Q: The target is an antibiotic biosynthesis monooxygenase from Pseudomonadota, with this sequence: MDEENFLKAWQDDAHFMKQQPGFISTQLHRAVGESPTYLNYAVWDTMADFRAAFSHPEFRAKLSAYPTSAVASPHLFQKVAVPGICVA

The starting minibinder has this sequence: RRRRDDDDDDNRELLLFLLFLLNQSRGNRRAQRLAQRLIAAVEEAAAGGEPAVVSMEDIFDVMLTLYKDIDDDGPVIFPYVVRLARQ

Folding the sequences together gives this model.
């Protein structure tokens, strides 16, 4: 029930976000095993575009659709170049 | 009946994350105040034996306030982990 509601809320959010300036990609992952834990991995072109999208009143209104059981731990990262291994 | 034990575990995990945000908000008084208010709400709920009411919107408010003035020309990677405490 809550997992179905979570997926519906996420779908609605993602549909909106895909239309915003600077959106690059999003991918939802589910933890292996029995834990109902999800990782959403999203990429945006700039911090300004990210802030504009996540401050948008339409997006803010959609957050209430998530089940109250959903506990989120968001973080922001930038790519790091490590020579010979990965690029920024 | 396991609901209260589950609520204690969920409140503890939420509190740990909010304390992490509070630490990340050093030098940002507004973000600190927002995180502290959420921490107080979690502590009050735990004292009453109830699940904390800290929404995704509340958490995103702290995050956006924390990064409000950061200027960045390159791509931003935004991962977030969501756990469904009542599943």
């Amino acid at each position: 029930m809550d997992e179905e509601n979570f997926l519906k809320a996420w779908q609605d959010d993602a549909h909106f976000m895909k239309q915003q300036p600077g959106f690059i990609s999003t991918q939802l992952h589910r933890a292996v095993g029995e834990s109902p834990t999800y990782l959403n991995y999203a990429v945006w072109d700039t911090m300004a575009d990210f802030r504009a999208a996540f401050s948008h009143p339409e997006f803010r209104a959609k957050l209430s659709a998530y089940p109250t059981s959903a506990v989120a731990s968001p973080h922001l990262f930038q790519k790091v170049a490590v020579p010979g291994i990965c690029v920024a | 009946r396991r609901r209260r034990d589950d609520d204690d575990d969920d409140n503890r995990e939420l509190l740990l994350f909010l304390l992490f945000l509070l630490n990340q908000s050093r030098g940002n008084r507004r973000a600190q105040r927002l995180a502290q208010r959420l921490i107080a709400a979690v502590e009050e709920a735990a004292a009453g034996g109830e699940p904390a009411v800290v929404s995704m919107e509340d958490i995103f408010d702290v995050m956006l306030t924390l990064y409000k003035d950061i200027d960045d020309d390159g791509p931003v990677i935004f991962p977030y982990v969501v756990r469904l405490a009542r599943q």

How do the two meet?

A: All structures and binding effects described here are computed predictions, not measurements. A binder strand from V76 to R83 forms backbone hydrogen bonds with target strands on both sides, Y38 to W44 and V71 to F77. The binder's third helix covers a largely hydrophobic patch that includes target F50, F54, F59, L63 and P74, and forms salt bridges with target R60. Its first helix rests against target S73 to H75.

Q: What does I59N do in the binder's third helix?

A: Predicted affinity falls. Binder I59 lies against target P74, and a polar amide is probably a poor partner for that nonpolar ring. The mutant cannot be placed reliably on the target, so its contacts are unknown. The starting sequence remains the working design.

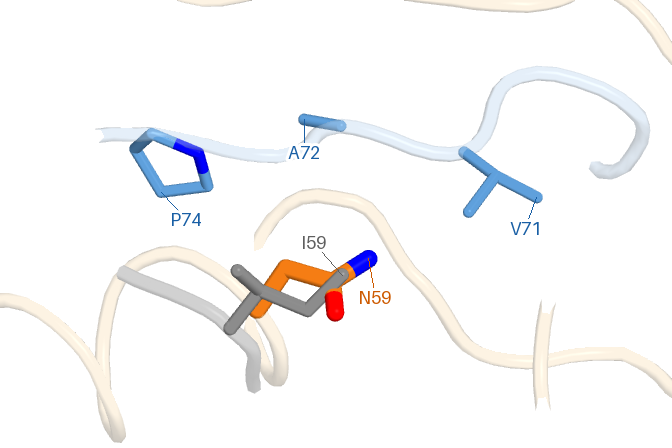
I59N near target V71, A72 and P74, with the old side chain gray, the new one orange and target residues blue. Throughout, dashed lines are the polar contacts of just the one model drawn; only those that persist from model to model count as bonds in the text.

Q: What about R26K in a loop, F60W in the third helix and P79A in the strand, together?

A: Predicted affinity rises sharply, and this becomes the working design. Binder W60 keeps the phenylalanine's contacts with target F54, F59, L63 and P74 and also reaches target A72, so the larger ring may fill the hollow better. Binder A79, like the proline, hydrogen-bonds to the backbone of target H75 and touches target F77. Neither residue at binder position 26 makes a lasting contact. Tryptophan is a plausible contributor, but no mutation is isolated here.

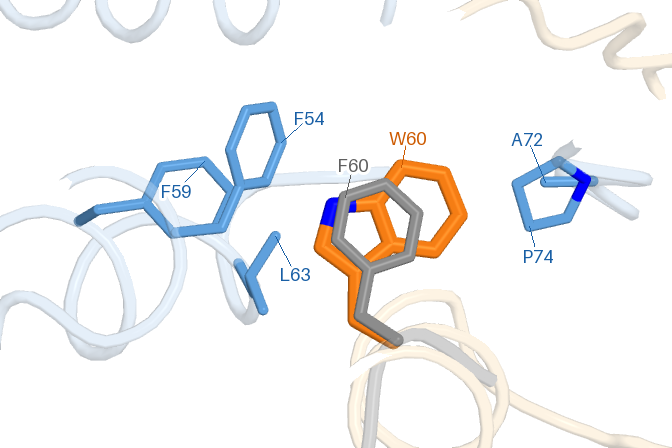
F60W among target F54, F59, L63, A72 and P74.

Q: How does I70V fare, in the loop leading to the strand?

A: Predicted affinity holds steady, so the working design keeps I70. Both residues hydrogen-bond to target R51 through their backbone, which a shorter side chain can do equally well.

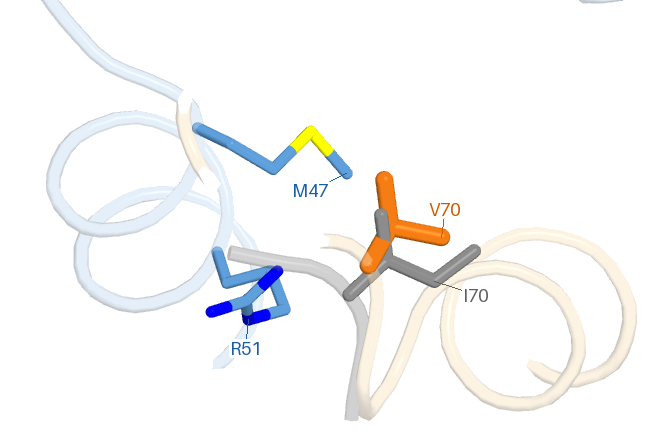
I70V beside target M47 and R51.

Q: And Q87R, at the binder's C-terminus?

A: There is little change in predicted binding, and the mutation is left out. Glutamine only grazes target D2 and S69, and arginine only grazes target V71, so the new charge seems to find no useful partner.

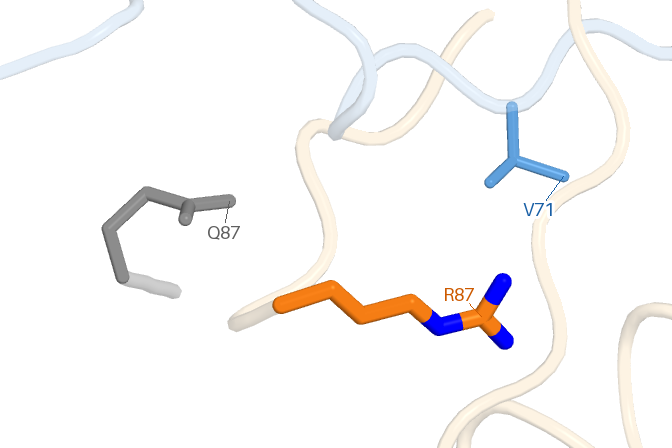
Q87R near target V71, with the old binder laid onto the new pose.

Q: What happens with F78Y in the strand?

A: It is predicted to diminish binding, so F78 stays. The phenylalanine nestles among target F50, F54, P74 and L76. Tyrosine keeps the backbone bond to target A42 but loses target P74, and the salt bridge from binder E57 to target R60 also goes. The hydroxyl is probably costly to bury in such oily surroundings.

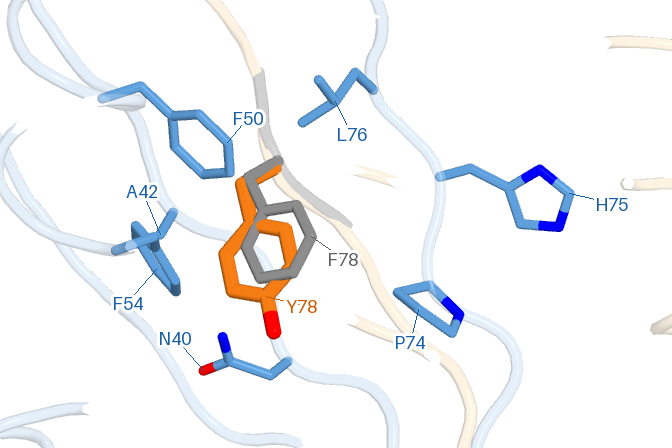
F78Y with target A42, F50, F54, P74 and L76.

Q: What does G74L do, in the loop before the strand?

A: Predicted affinity is about the same, and G74 is retained. Glycine brushes target D45 to M47, whereas leucine forms a backbone bond with target M47 and leans on target Q78. Binder D72 also gains contact with target A48. The contacts do not explain why these additions bring no benefit.

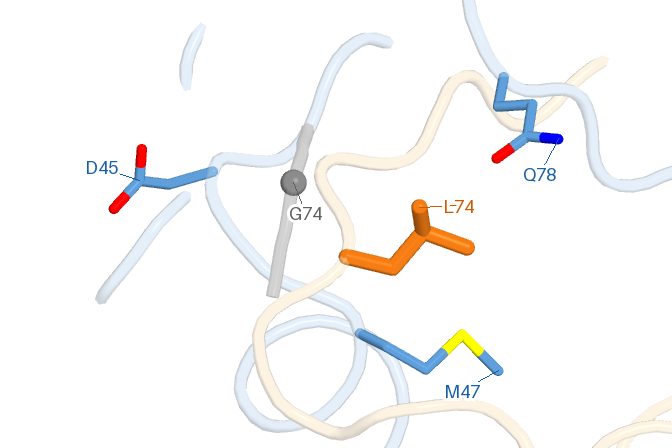
G74L alongside target D45, M47 and Q78.

Q: And I70M in the same loop?

A: It leaves predicted binding essentially unchanged and is not adopted. Methionine makes the same backbone bond to target R51 as isoleucine and valine, suggesting that the main chain matters more here than the choice of hydrophobic side chain.

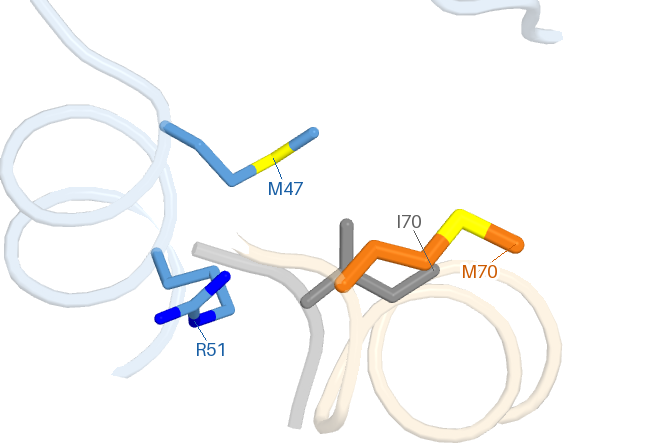
I70M beside target M47 and R51.

Q: How about F17V in the first helix?

A: This mutation is predicted to boost binding and joins the working design. Phenylalanine spans target S73, P74 and H75, while valine keeps only S73. However, binder E13 now meets target V71, and binder A85 engages target S69. A smaller side chain may let neighboring parts of the binder settle closer.

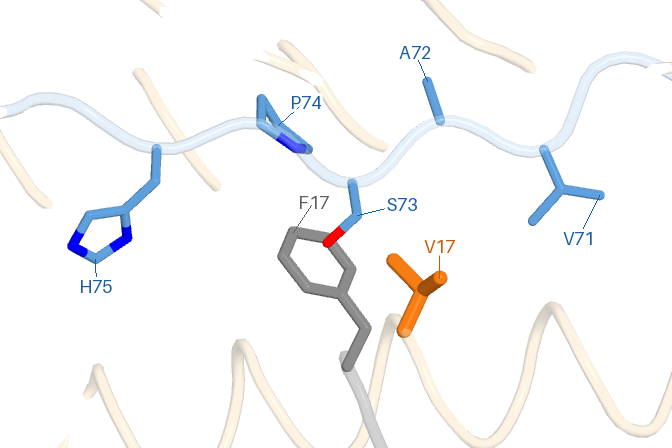
F17V next to target V71 through H75.

Q: What does K68Q do at the end of the third helix?

A: Predicted affinity hardly moves, so K68 stays. The lysine's backbone bond to target R51 gives way to a glancing contact, which suggests that this bond contributes little.

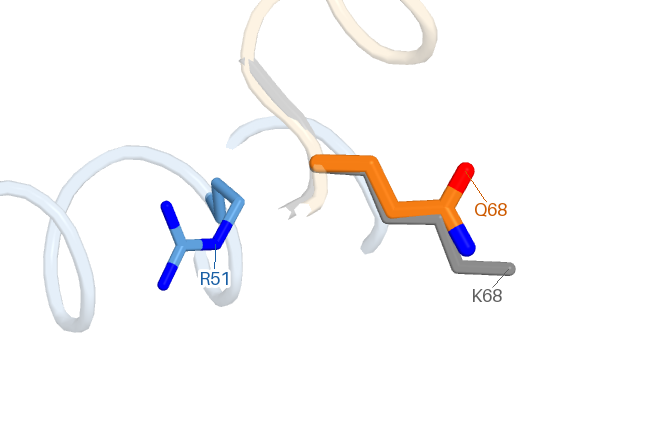
K68Q near target R51.

Q: What about M63F in the third helix, combined with A79E and Y80W in the strand?

A: Together they leave predicted affinity level, and the working design is unchanged. Binder F63 adds target H75 and L76 to the methionine's contacts. Binder E79 newly reaches target L39 and Y41, and binder W80 reaches target Y66 and A72, with their backbone bonds intact. Meanwhile binder M56 and W60 lose target A72, so the new tryptophan may be displacing its neighbors.

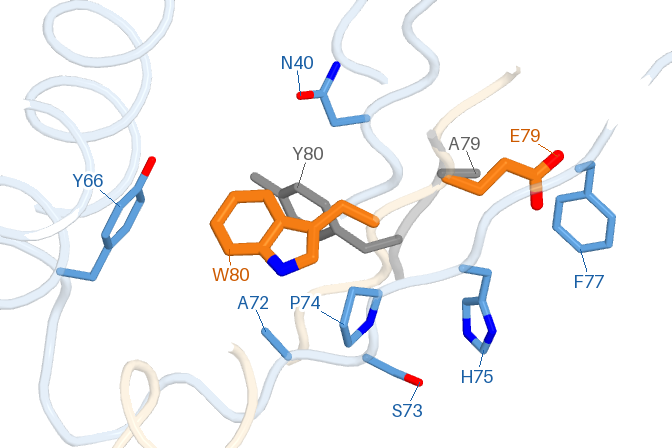
Y80W and A79E with target N40, Y66, A72, P74, H75 and F77.

Q: And M63F alone?

A: Predicted affinity rises, and F63 enters the working design. Methionine touches target F50 and P74, whereas the flat aromatic ring lies along target P74, H75 and L76, and binder L64 takes over the contact with target F50. This suggests that A79E, Y80W or the pair cancels the benefit in the previous design.

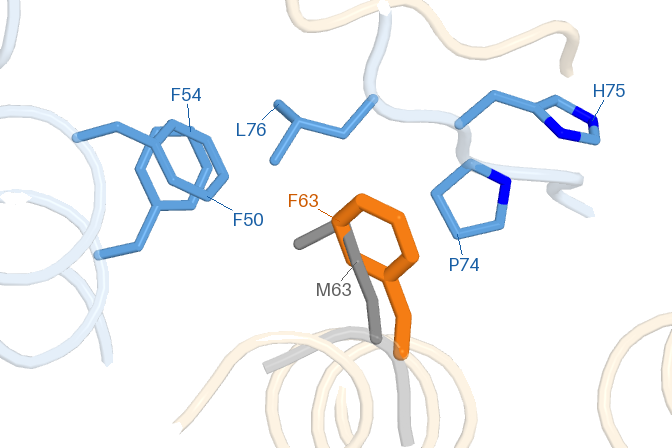
M63F among target F50, F54, P74, H75 and L76.

Q: What happens with D72A, in the loop before the strand?

A: It is predicted to boost binding and is carried forward. The aspartate hydrogen-bonds to target Q78, while alanine only skims target M47 and Q78. In exchange, binder D73 and P75 bond to target Q78 through their backbones, and binder P75 settles against target D45. Removing the aspartate may free the loop to sit more favorably.

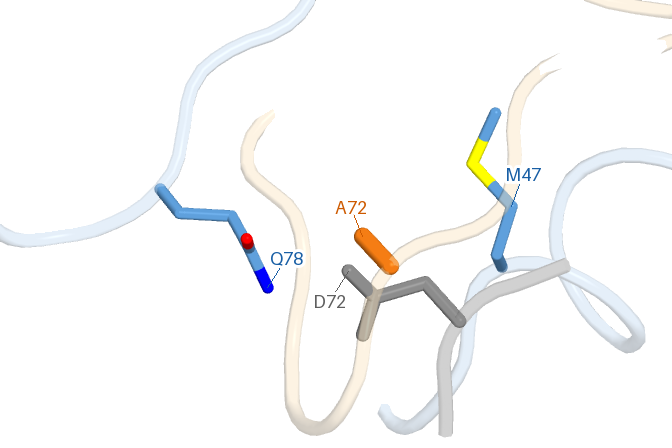
D72A near target M47 and Q78.

Q: How does K68Q behave in this background?

A: Again predicted affinity is about the same, and lysine is kept. Either side chain makes only fleeting contact with target R51, consistent with a position at the edge of the interface.

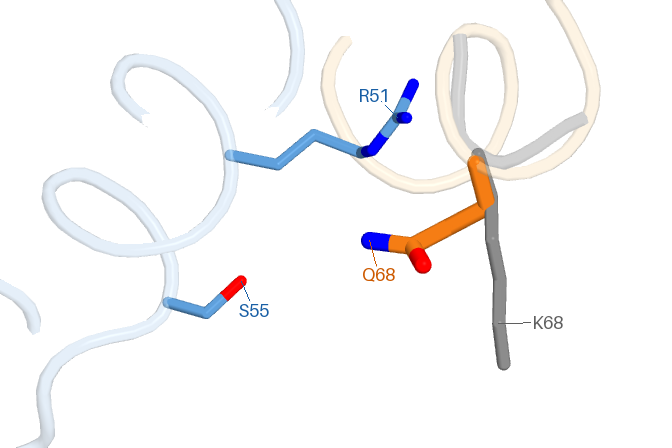
K68Q near target R51 and S55.

Q: What about R83Q at the end of the strand?

A: Predicted affinity falls, so R83 remains. Both residues make the backbone bond to target V71, and the contacts do not account for the drop. Arginine's length or charge might help in a less direct way.

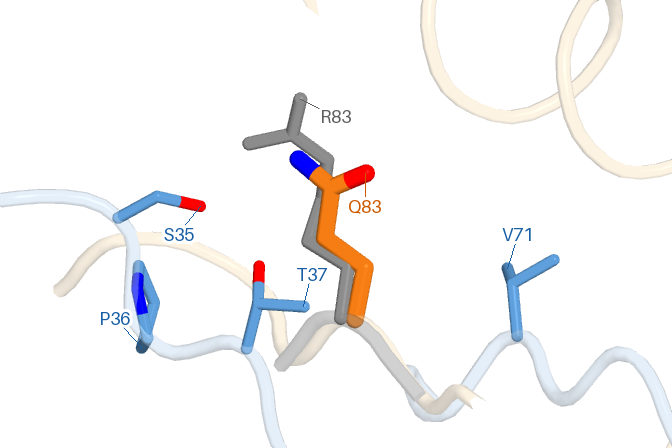
R83Q with target S35, P36, T37 and V71.

Q: What comes of R83K together with P75R and A85L, in the loops flanking the strand?

A: The combination is predicted to diminish binding and is set aside. Binder R75 keeps the proline's partners, adds a salt bridge to target D45 and reaches target I24. Binder K83 still bonds to target V71, and binder L85 engages target S69 and V71 where alanine makes little contact. Yet binder V76, Y80 and L84 lose target F50, F6 and Y38, respectively. That lost aromatic packing may outweigh the gains, though no single mutation can be blamed.

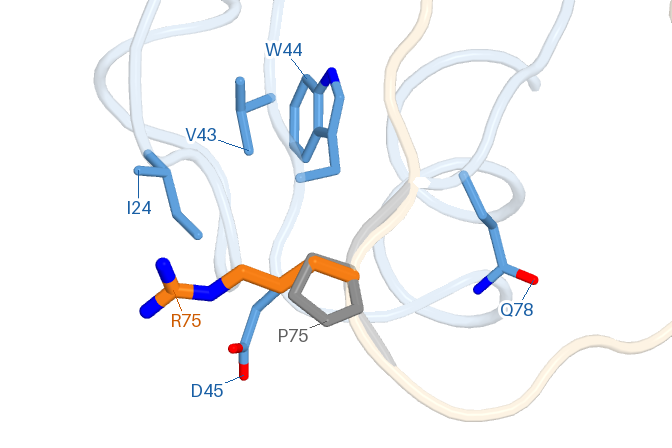
P75R with target I24, V43, W44, D45 and Q78.

Q: And L84K, just past the strand?

A: Predicted affinity falls, and the working design keeps L84. Leucine fits against target E3, F6, Y38 and A70. Lysine retains the backbone bond to target P36 and adds one to target S69, but gives up that packing. A branched hydrophobic side chain appears to suit this partly aromatic surface better than a flexible, charged one.

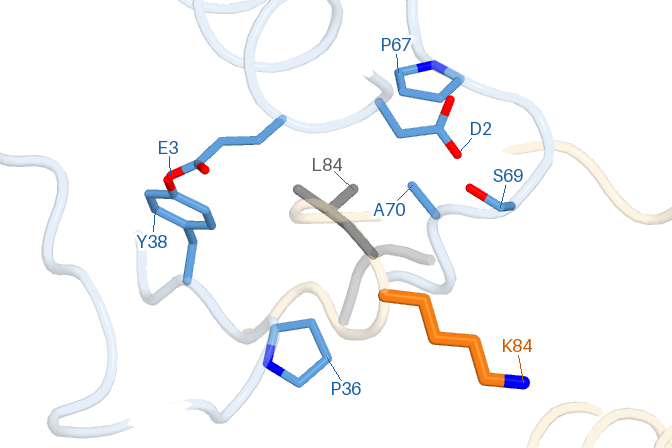
L84K near target E3, P36, Y38, S69 and A70.

Q: What about L64V in the third helix, P75R in the loop and F78L in the strand?

A: This design is predicted to diminish binding and is not kept. Binder V64 holds target F54 but loses target F50, while binder L78 holds both and loses target P74 and L76. Binder R75 again forms a salt bridge with target D45. The smaller side chains may underfill the core, but their effects cannot be separated from that of P75R.

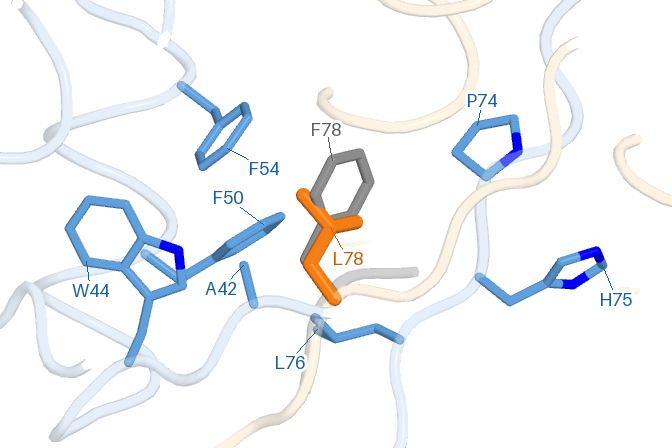
F78L with target A42, F50, F54, P74 and L76.

Q: What does V76D do at the start of the strand?

A: Predicted affinity falls steeply, so V76 stays. Valine is tucked among target M47, F50, L76 and Q78. Aspartate loses all that packing and keeps only the backbone bond to target W44. A carboxylate probably pays heavily for leaving water to enter this mostly nonpolar pocket.

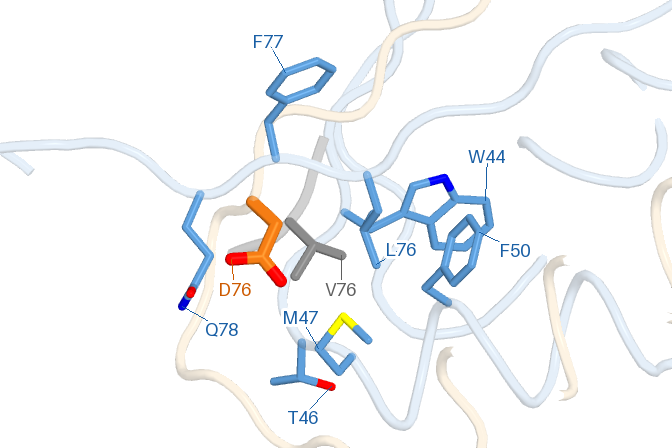
V76D among target W44, M47, F50, L76 and Q78.

Q: Which design is best overall?

A: The one carrying F17V, R26K, F60W, M63F, D72A and P79A. Its predicted affinity is far above that of the start, and its interface is modelled with confidence.

Its sequence is: RRRRDDDDDDNRELLLVLLFLLNQSKGNRRAQRLAQRLIAAVEEAAAGGEPAVVSMEDIWDVFLTLYKDIDADGPVIFAYVVRLARQ

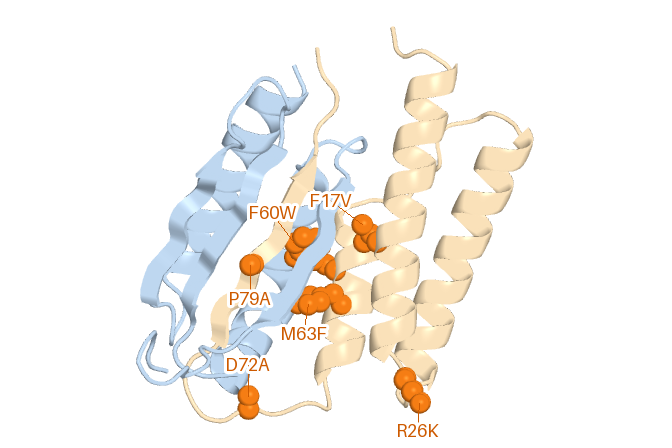
The whole final complex, with the target pale blue, the binder pale orange and side chains that differ from the start as orange spheres.

Q: What does this target want from a binder?

A: The predictions favor a strand that pairs with the target's backbone on both sides and is anchored by hydrophobic side chains: valine at binder position 76, phenylalanine at 78 and leucine just beyond, at 84. In the binder's third helix they favor nonpolar I59 and aromatic F63 against target P74 and its neighbors. Binder W60 and L64 complete that packing, though changes at those positions appear only in combinations. Smaller residues are preferred at binder positions 17 and 72, and arginine over glutamine at 83, while 68, 70, 74 and 87 tolerate the mutations tried.

The predictions argue against adding polarity or charge at binder positions 59, 76, 78 and 84. They also suggest protecting the hydrophobic packing, since designs that give it up for a salt bridge or extra backbone bonds at the rim tend to have lower predicted affinity.